Fitting a nanobody to a DUF4194 protein from Anaerostipes

How do you cover a surface where greasy side chains, exposed backbone and charged groups lie side by side? Burying hydrocarbon usually pays, but every polar group stripped of water needs something in return. That was the problem posed by a site made of helix, strand and loop on our target, a DUF4194 domain-containing protein from Anaerostipes.

The target sequence, possibly one domain of the protein, was: MMKQRDFKISPSRGLKIQETISNELIGRYRQLLMSQLYSWFDEGDGNVVYRAVTKLLKKGVFTIVPDPKDQGRELIKAAFYSQVLDKEMLAAFWALIFLRNIKANDDVALVTHYPDKGDTCAKISAFFEDSDVETQILYCKQGFENRDYAAIQFNEPDEEEYLPDRFVIIENEEQIPHIRFSNIVAYLMVEEDGTVSVASDIRKRTDNNKKVKINEASIDAENEE

The starting binder, a nanobody of 122 residues, was: EVQLVESGGGLVQPGGSLTLSCAASGFSISNRILAWYRQAPGKKRELVAGIFVFGNTQYADSVKGRFTISRDNAKNSVYLQMNSLRAEDTAVYYCAALGLGDDDDDDDKDYWGQGTLVTVSS

Every structure and every effect on binding here came from a computer prediction, not from the bench. Each mutant was made from the best design so far, which I call the reference, and compared with it. Numbering runs sequentially along each chain and follows no antibody scheme.

We begin in the binder's CDR3. If you made D110R, predicted binding stayed put. The aspartate had formed a salt bridge with target K59, whereas the arginine found no lasting partner. That bridge was apparently dispensable here, and the starting design remained the reference.

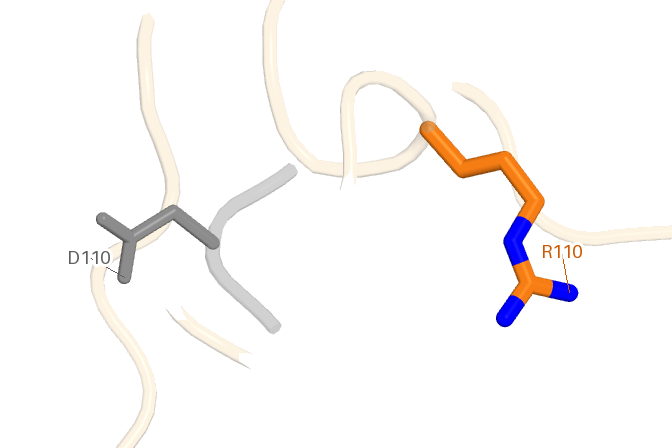
D110R is shown with the old binder laid onto the new pose, the old side chain gray and the new one orange; target residues, blue in other close-ups, are too distant to appear. Only one of the repeated predictions is pictured each time, with dashes for its possible hydrogen bonds; the discussion ignores those that don't recur across predictions.

With Q58M adopted in CDR2, the target was predicted to be held more tightly. Glutamine had hydrogen-bonded to the backbone of target V61, A79 and F80 while resting against A78 and F80. Methionine gave up those bonds and lay against V61, A78 and A79, suggesting that nonpolar contact was worth more on this patch. This mutant became the reference.

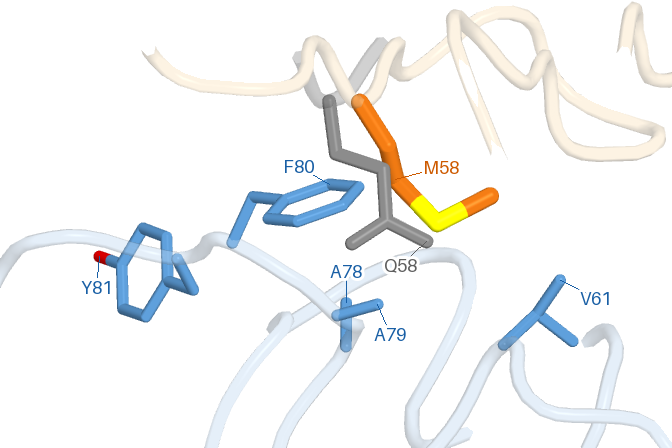
Q58M is shown with target V61, A78, A79, F80 and Y81.

According to the prediction, F52Y, also in CDR2, bound much like the reference. Both rings sat against target G27, F62 and A78, and the new hydroxyl added hydrogen bonds to the backbone of V61 and A79. Perhaps those only repaid the cost of taking it out of water. Phenylalanine stayed.

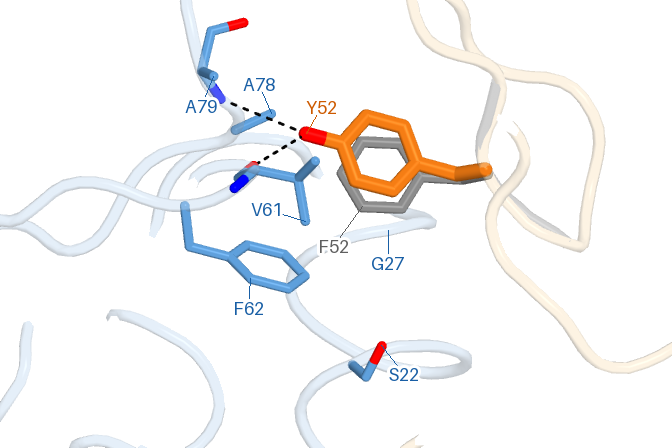
F52Y is shown with target G27, V61, F62, A78 and A79.

When S28T was applied in CDR1, modelled binding persisted essentially unchanged. Neither side chain kept up any contact with the target, so the extra methyl group presumably had nothing to act on. It was not kept.

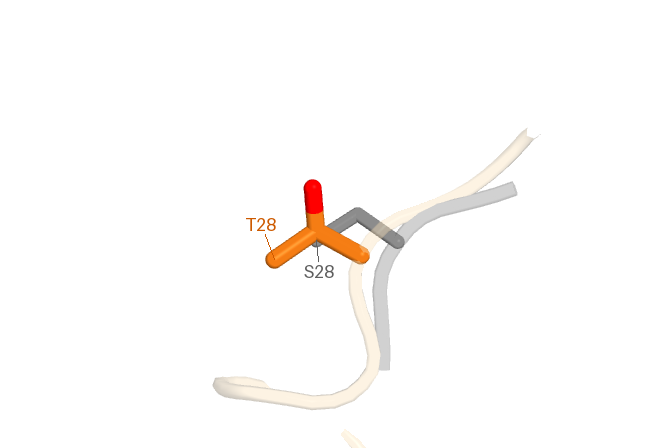
S28T is shown, with no target residue near enough to draw.

As for N56Y in CDR2, the computed binding was tighter. Asparagine had hydrogen-bonded to the backbone of target G27 and R28 and leaned on R30. Tyrosine lost those bonds, kept R30 and reached A78. A broad ring can cover both an arginine side chain and an alanine methyl, which may explain the gain. The reference now carried Q58M + N56Y.

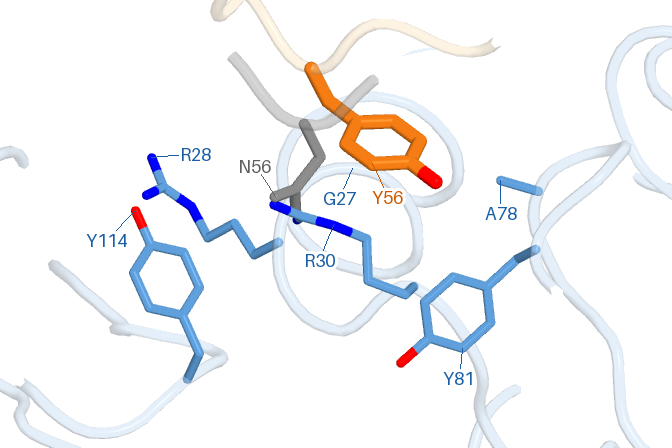
N56Y is shown with target G27, R28, R30, A78 and Y81.

If you made I33V in CDR1, predicted binding went down. Isoleucine had rested on target V61 and F62; valine, one carbon smaller, lost F62 and only grazed S22, N23 and V61. New polar contacts elsewhere, including a salt bridge from binder D105 to target K16, evidently did not make up for the shorter reach. Isoleucine stayed.

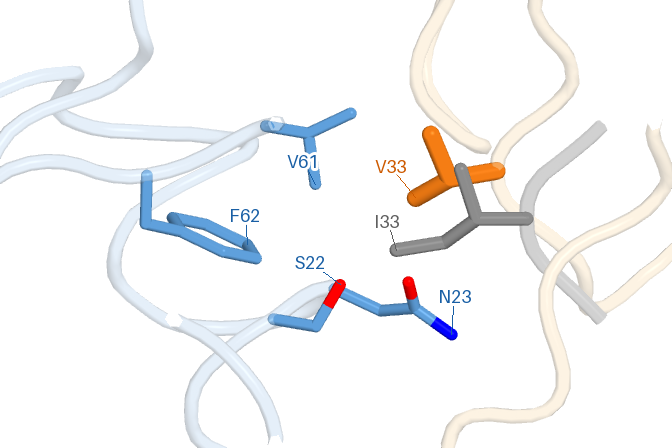
I33V is shown with target S22, N23, V61 and F62.

With L98D in CDR3, the target was expected to be held far more weakly. Leucine had lain against target K59 and V61. Aspartate formed a salt bridge with K59 but left V61, and the neighboring loop suffered: binder G99 and G101 lost backbone hydrogen bonds to target K59 and Q18, respectively, and binder L100 left target S22. A charge pair seemed a poor substitute for a nonpolar side chain that seated the loop, and the mutation was dropped.

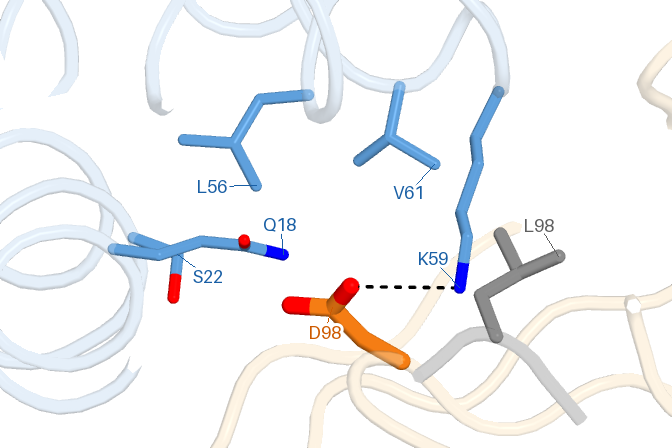
L98D is shown with target Q18, S22, L56, K59 and V61.

The prediction put Y59N, in CDR2, about level with the reference. Both residues merely brushed target F80, so the ring had probably contributed little. The reference did not change.

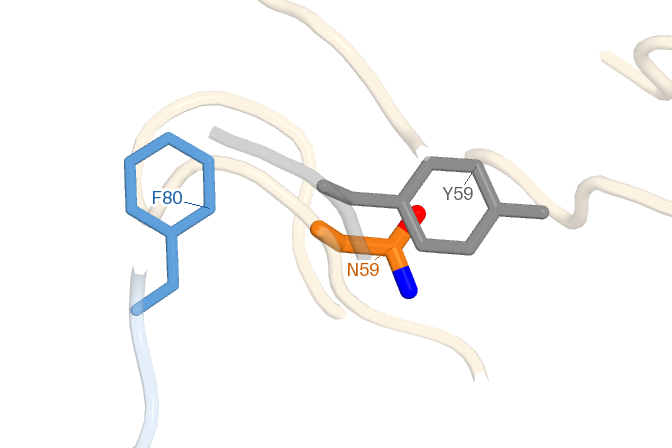
Y59N is shown with target F80.

When G101D was applied in CDR3, the modelled grip on the target weakened. The residue's backbone hydrogen bond to target Q18 survived, but binder D108 lost its salt bridge with target K55. Another negative charge in this aspartate-rich loop, or the loss of glycine's flexibility, may have shifted the chain. Glycine stayed.

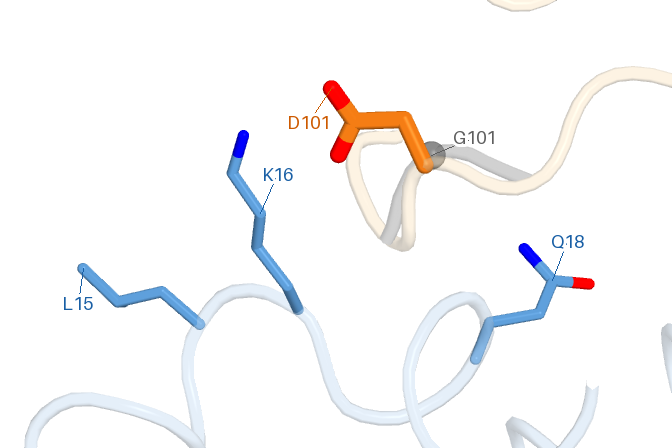
G101D is shown with target L15, K16 and Q18.

As for I33Y, back in CDR1, predicted binding was far looser. The mutant could not be placed on the target with confidence, so there were no reliable new contacts to explain the result. Plausibly the ring was too large for the space isoleucine had filled beside target V61 and F62. It was discarded.

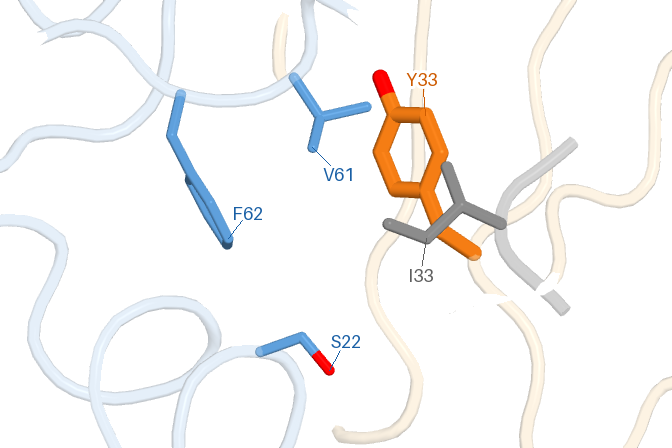
I33Y is shown with target S22, V61 and F62.

If you made M58L in CDR2, computed binding held about steady. In the reference, methionine touched target V61 and A79, whereas leucine settled against F80. The patch seemed to accept either nonpolar side chain, and methionine was carried forward.

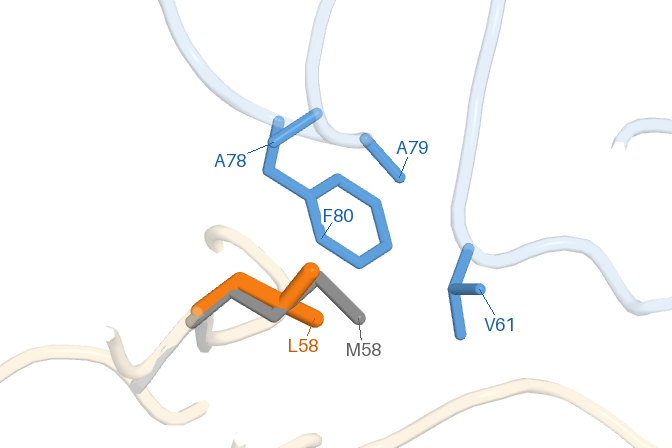
M58L is shown with target V61, A78, A79 and F80.

With F52M in CDR2, the target was predicted to be held about equally tightly. Methionine kept the contact with target F62 but gave up G27 and A78. Since phenylalanine, tyrosine and methionine all reached F62 and fared alike, covering it may have been this position's main job. The reference stood.

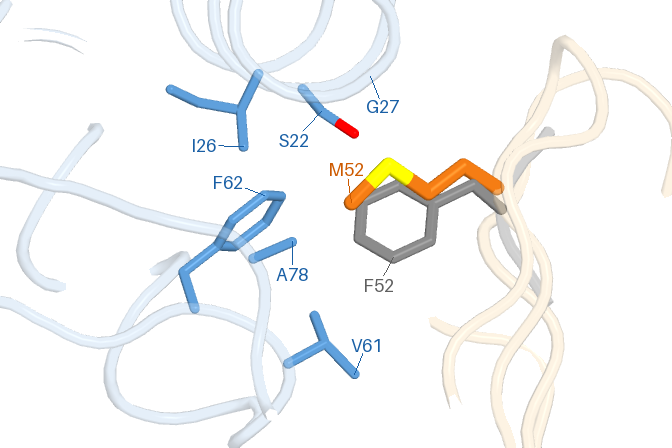
F52M is shown with target G27, V61, F62 and A78.

According to the prediction, I33H in CDR1 bound worse than the reference. Histidine hydrogen-bonded to target N23 and the backbone of S22, and touched N23 and F62, but left V61. Other contacts appeared, including binder F52 against target V61, while binder D108 lost its bridge to target K55. Taken with valine and tyrosine, this suggested a space suited to isoleucine's size and nonpolar character. Isoleucine again stayed.

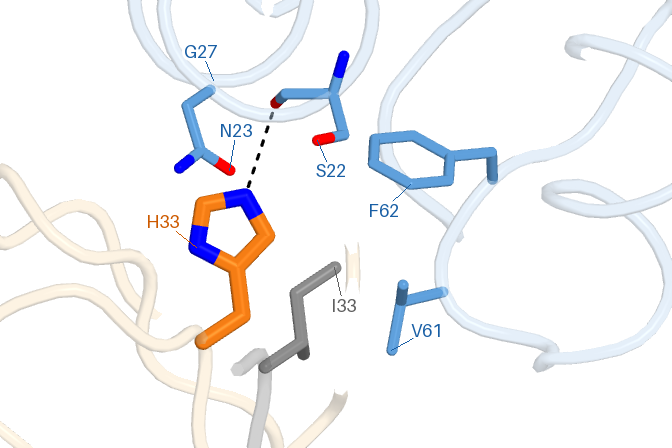
I33H is shown with target S22, N23, V61 and F62.

When D102L was applied in CDR3, predicted binding weakened. Aspartate had lain against target K16 and I17 and hydrogen-bonded to the backbone of I17 and Q18. Leucine, whose side chain cannot make such bonds, instead met target G14, R51 and A52. Despite new hydrogen bonds elsewhere, binder I33, L100 and D108 lost their respective contacts with target F62, S22 and K55. The aspartate probably helped position the loop, and it was retained.

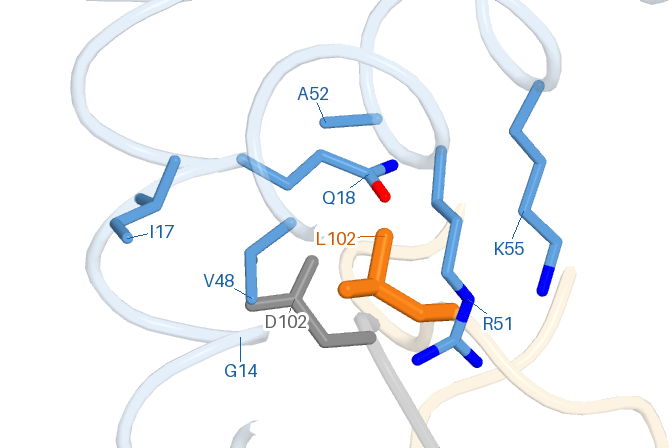
D102L is shown with target G14, I17, Q18, R51, A52 and K55.

As for L100V in CDR3, the modelled binding was tighter. Leucine had rested on target E19 and S22. Valine kept S22, reached L56 and made a backbone hydrogen bond to Q18. Binder D102 gained contact with target Q18, and target K59 exchanged its contact with binder L98 for a salt bridge and a backbone hydrogen bond with binder D108. The shorter side chain may have let the loop settle more snugly. This mutant became the reference.

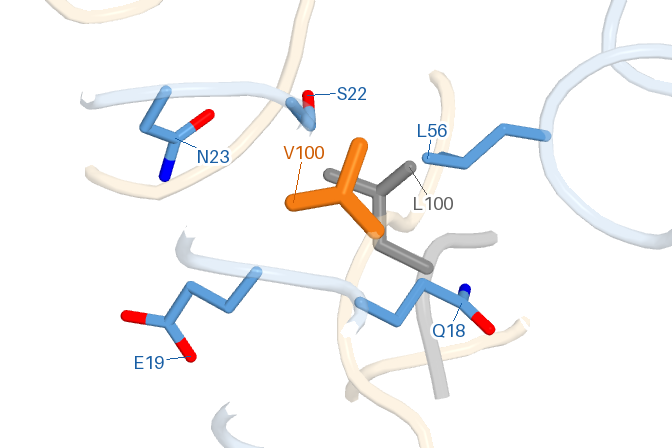
L100V is shown with target Q18, E19, S22, N23 and L56.

The best design overall thus carried Q58M + N56Y + L100V. It was predicted to bind far better than the start, and its interface was modelled with confidence.

Its sequence was: EVQLVESGGGLVQPGGSLTLSCAASGFSISNRILAWYRQAPGKKRELVAGIFVFGYTMYADSVKGRFTISRDNAKNSVYLQMNSLRAEDTAVYYCAALGVGDDDDDDDKDYWGQGTLVTVSS

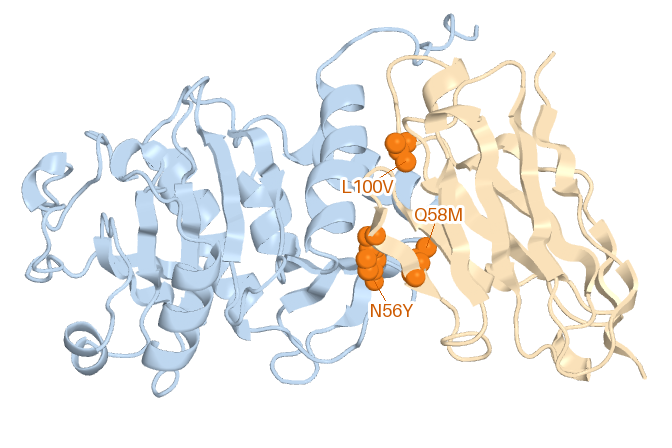
The final complex is shown with the target pale blue, the binder pale orange and the side chains that differ from the start as orange spheres.

So what did this target want? The predictions favored nonpolar cover over target V61, F62 and A78 through F80. On the binder, that meant isoleucine at 33, leucine at 98, methionine or leucine at 58, and an aromatic ring or methionine at 52, with tyrosine at 56 spanning target R30 and A78. Against the target's helices, they favored a CDR3 with compact valine at 100, glycine at 101 and aspartate at 102, while binder D108 paired with target K55 and K59. Binder positions 28, 59 and 110 tolerated the one substitution each received.

The changes to avoid in the binder, as far as the predictions went, were a smaller, bulkier or more polar residue at 33, a negative charge at 98 or 101, and leucine at 102. An added hydrogen bond or salt bridge was no guarantee of tighter predicted binding, least of all when it cost a well-fitted nonpolar contact.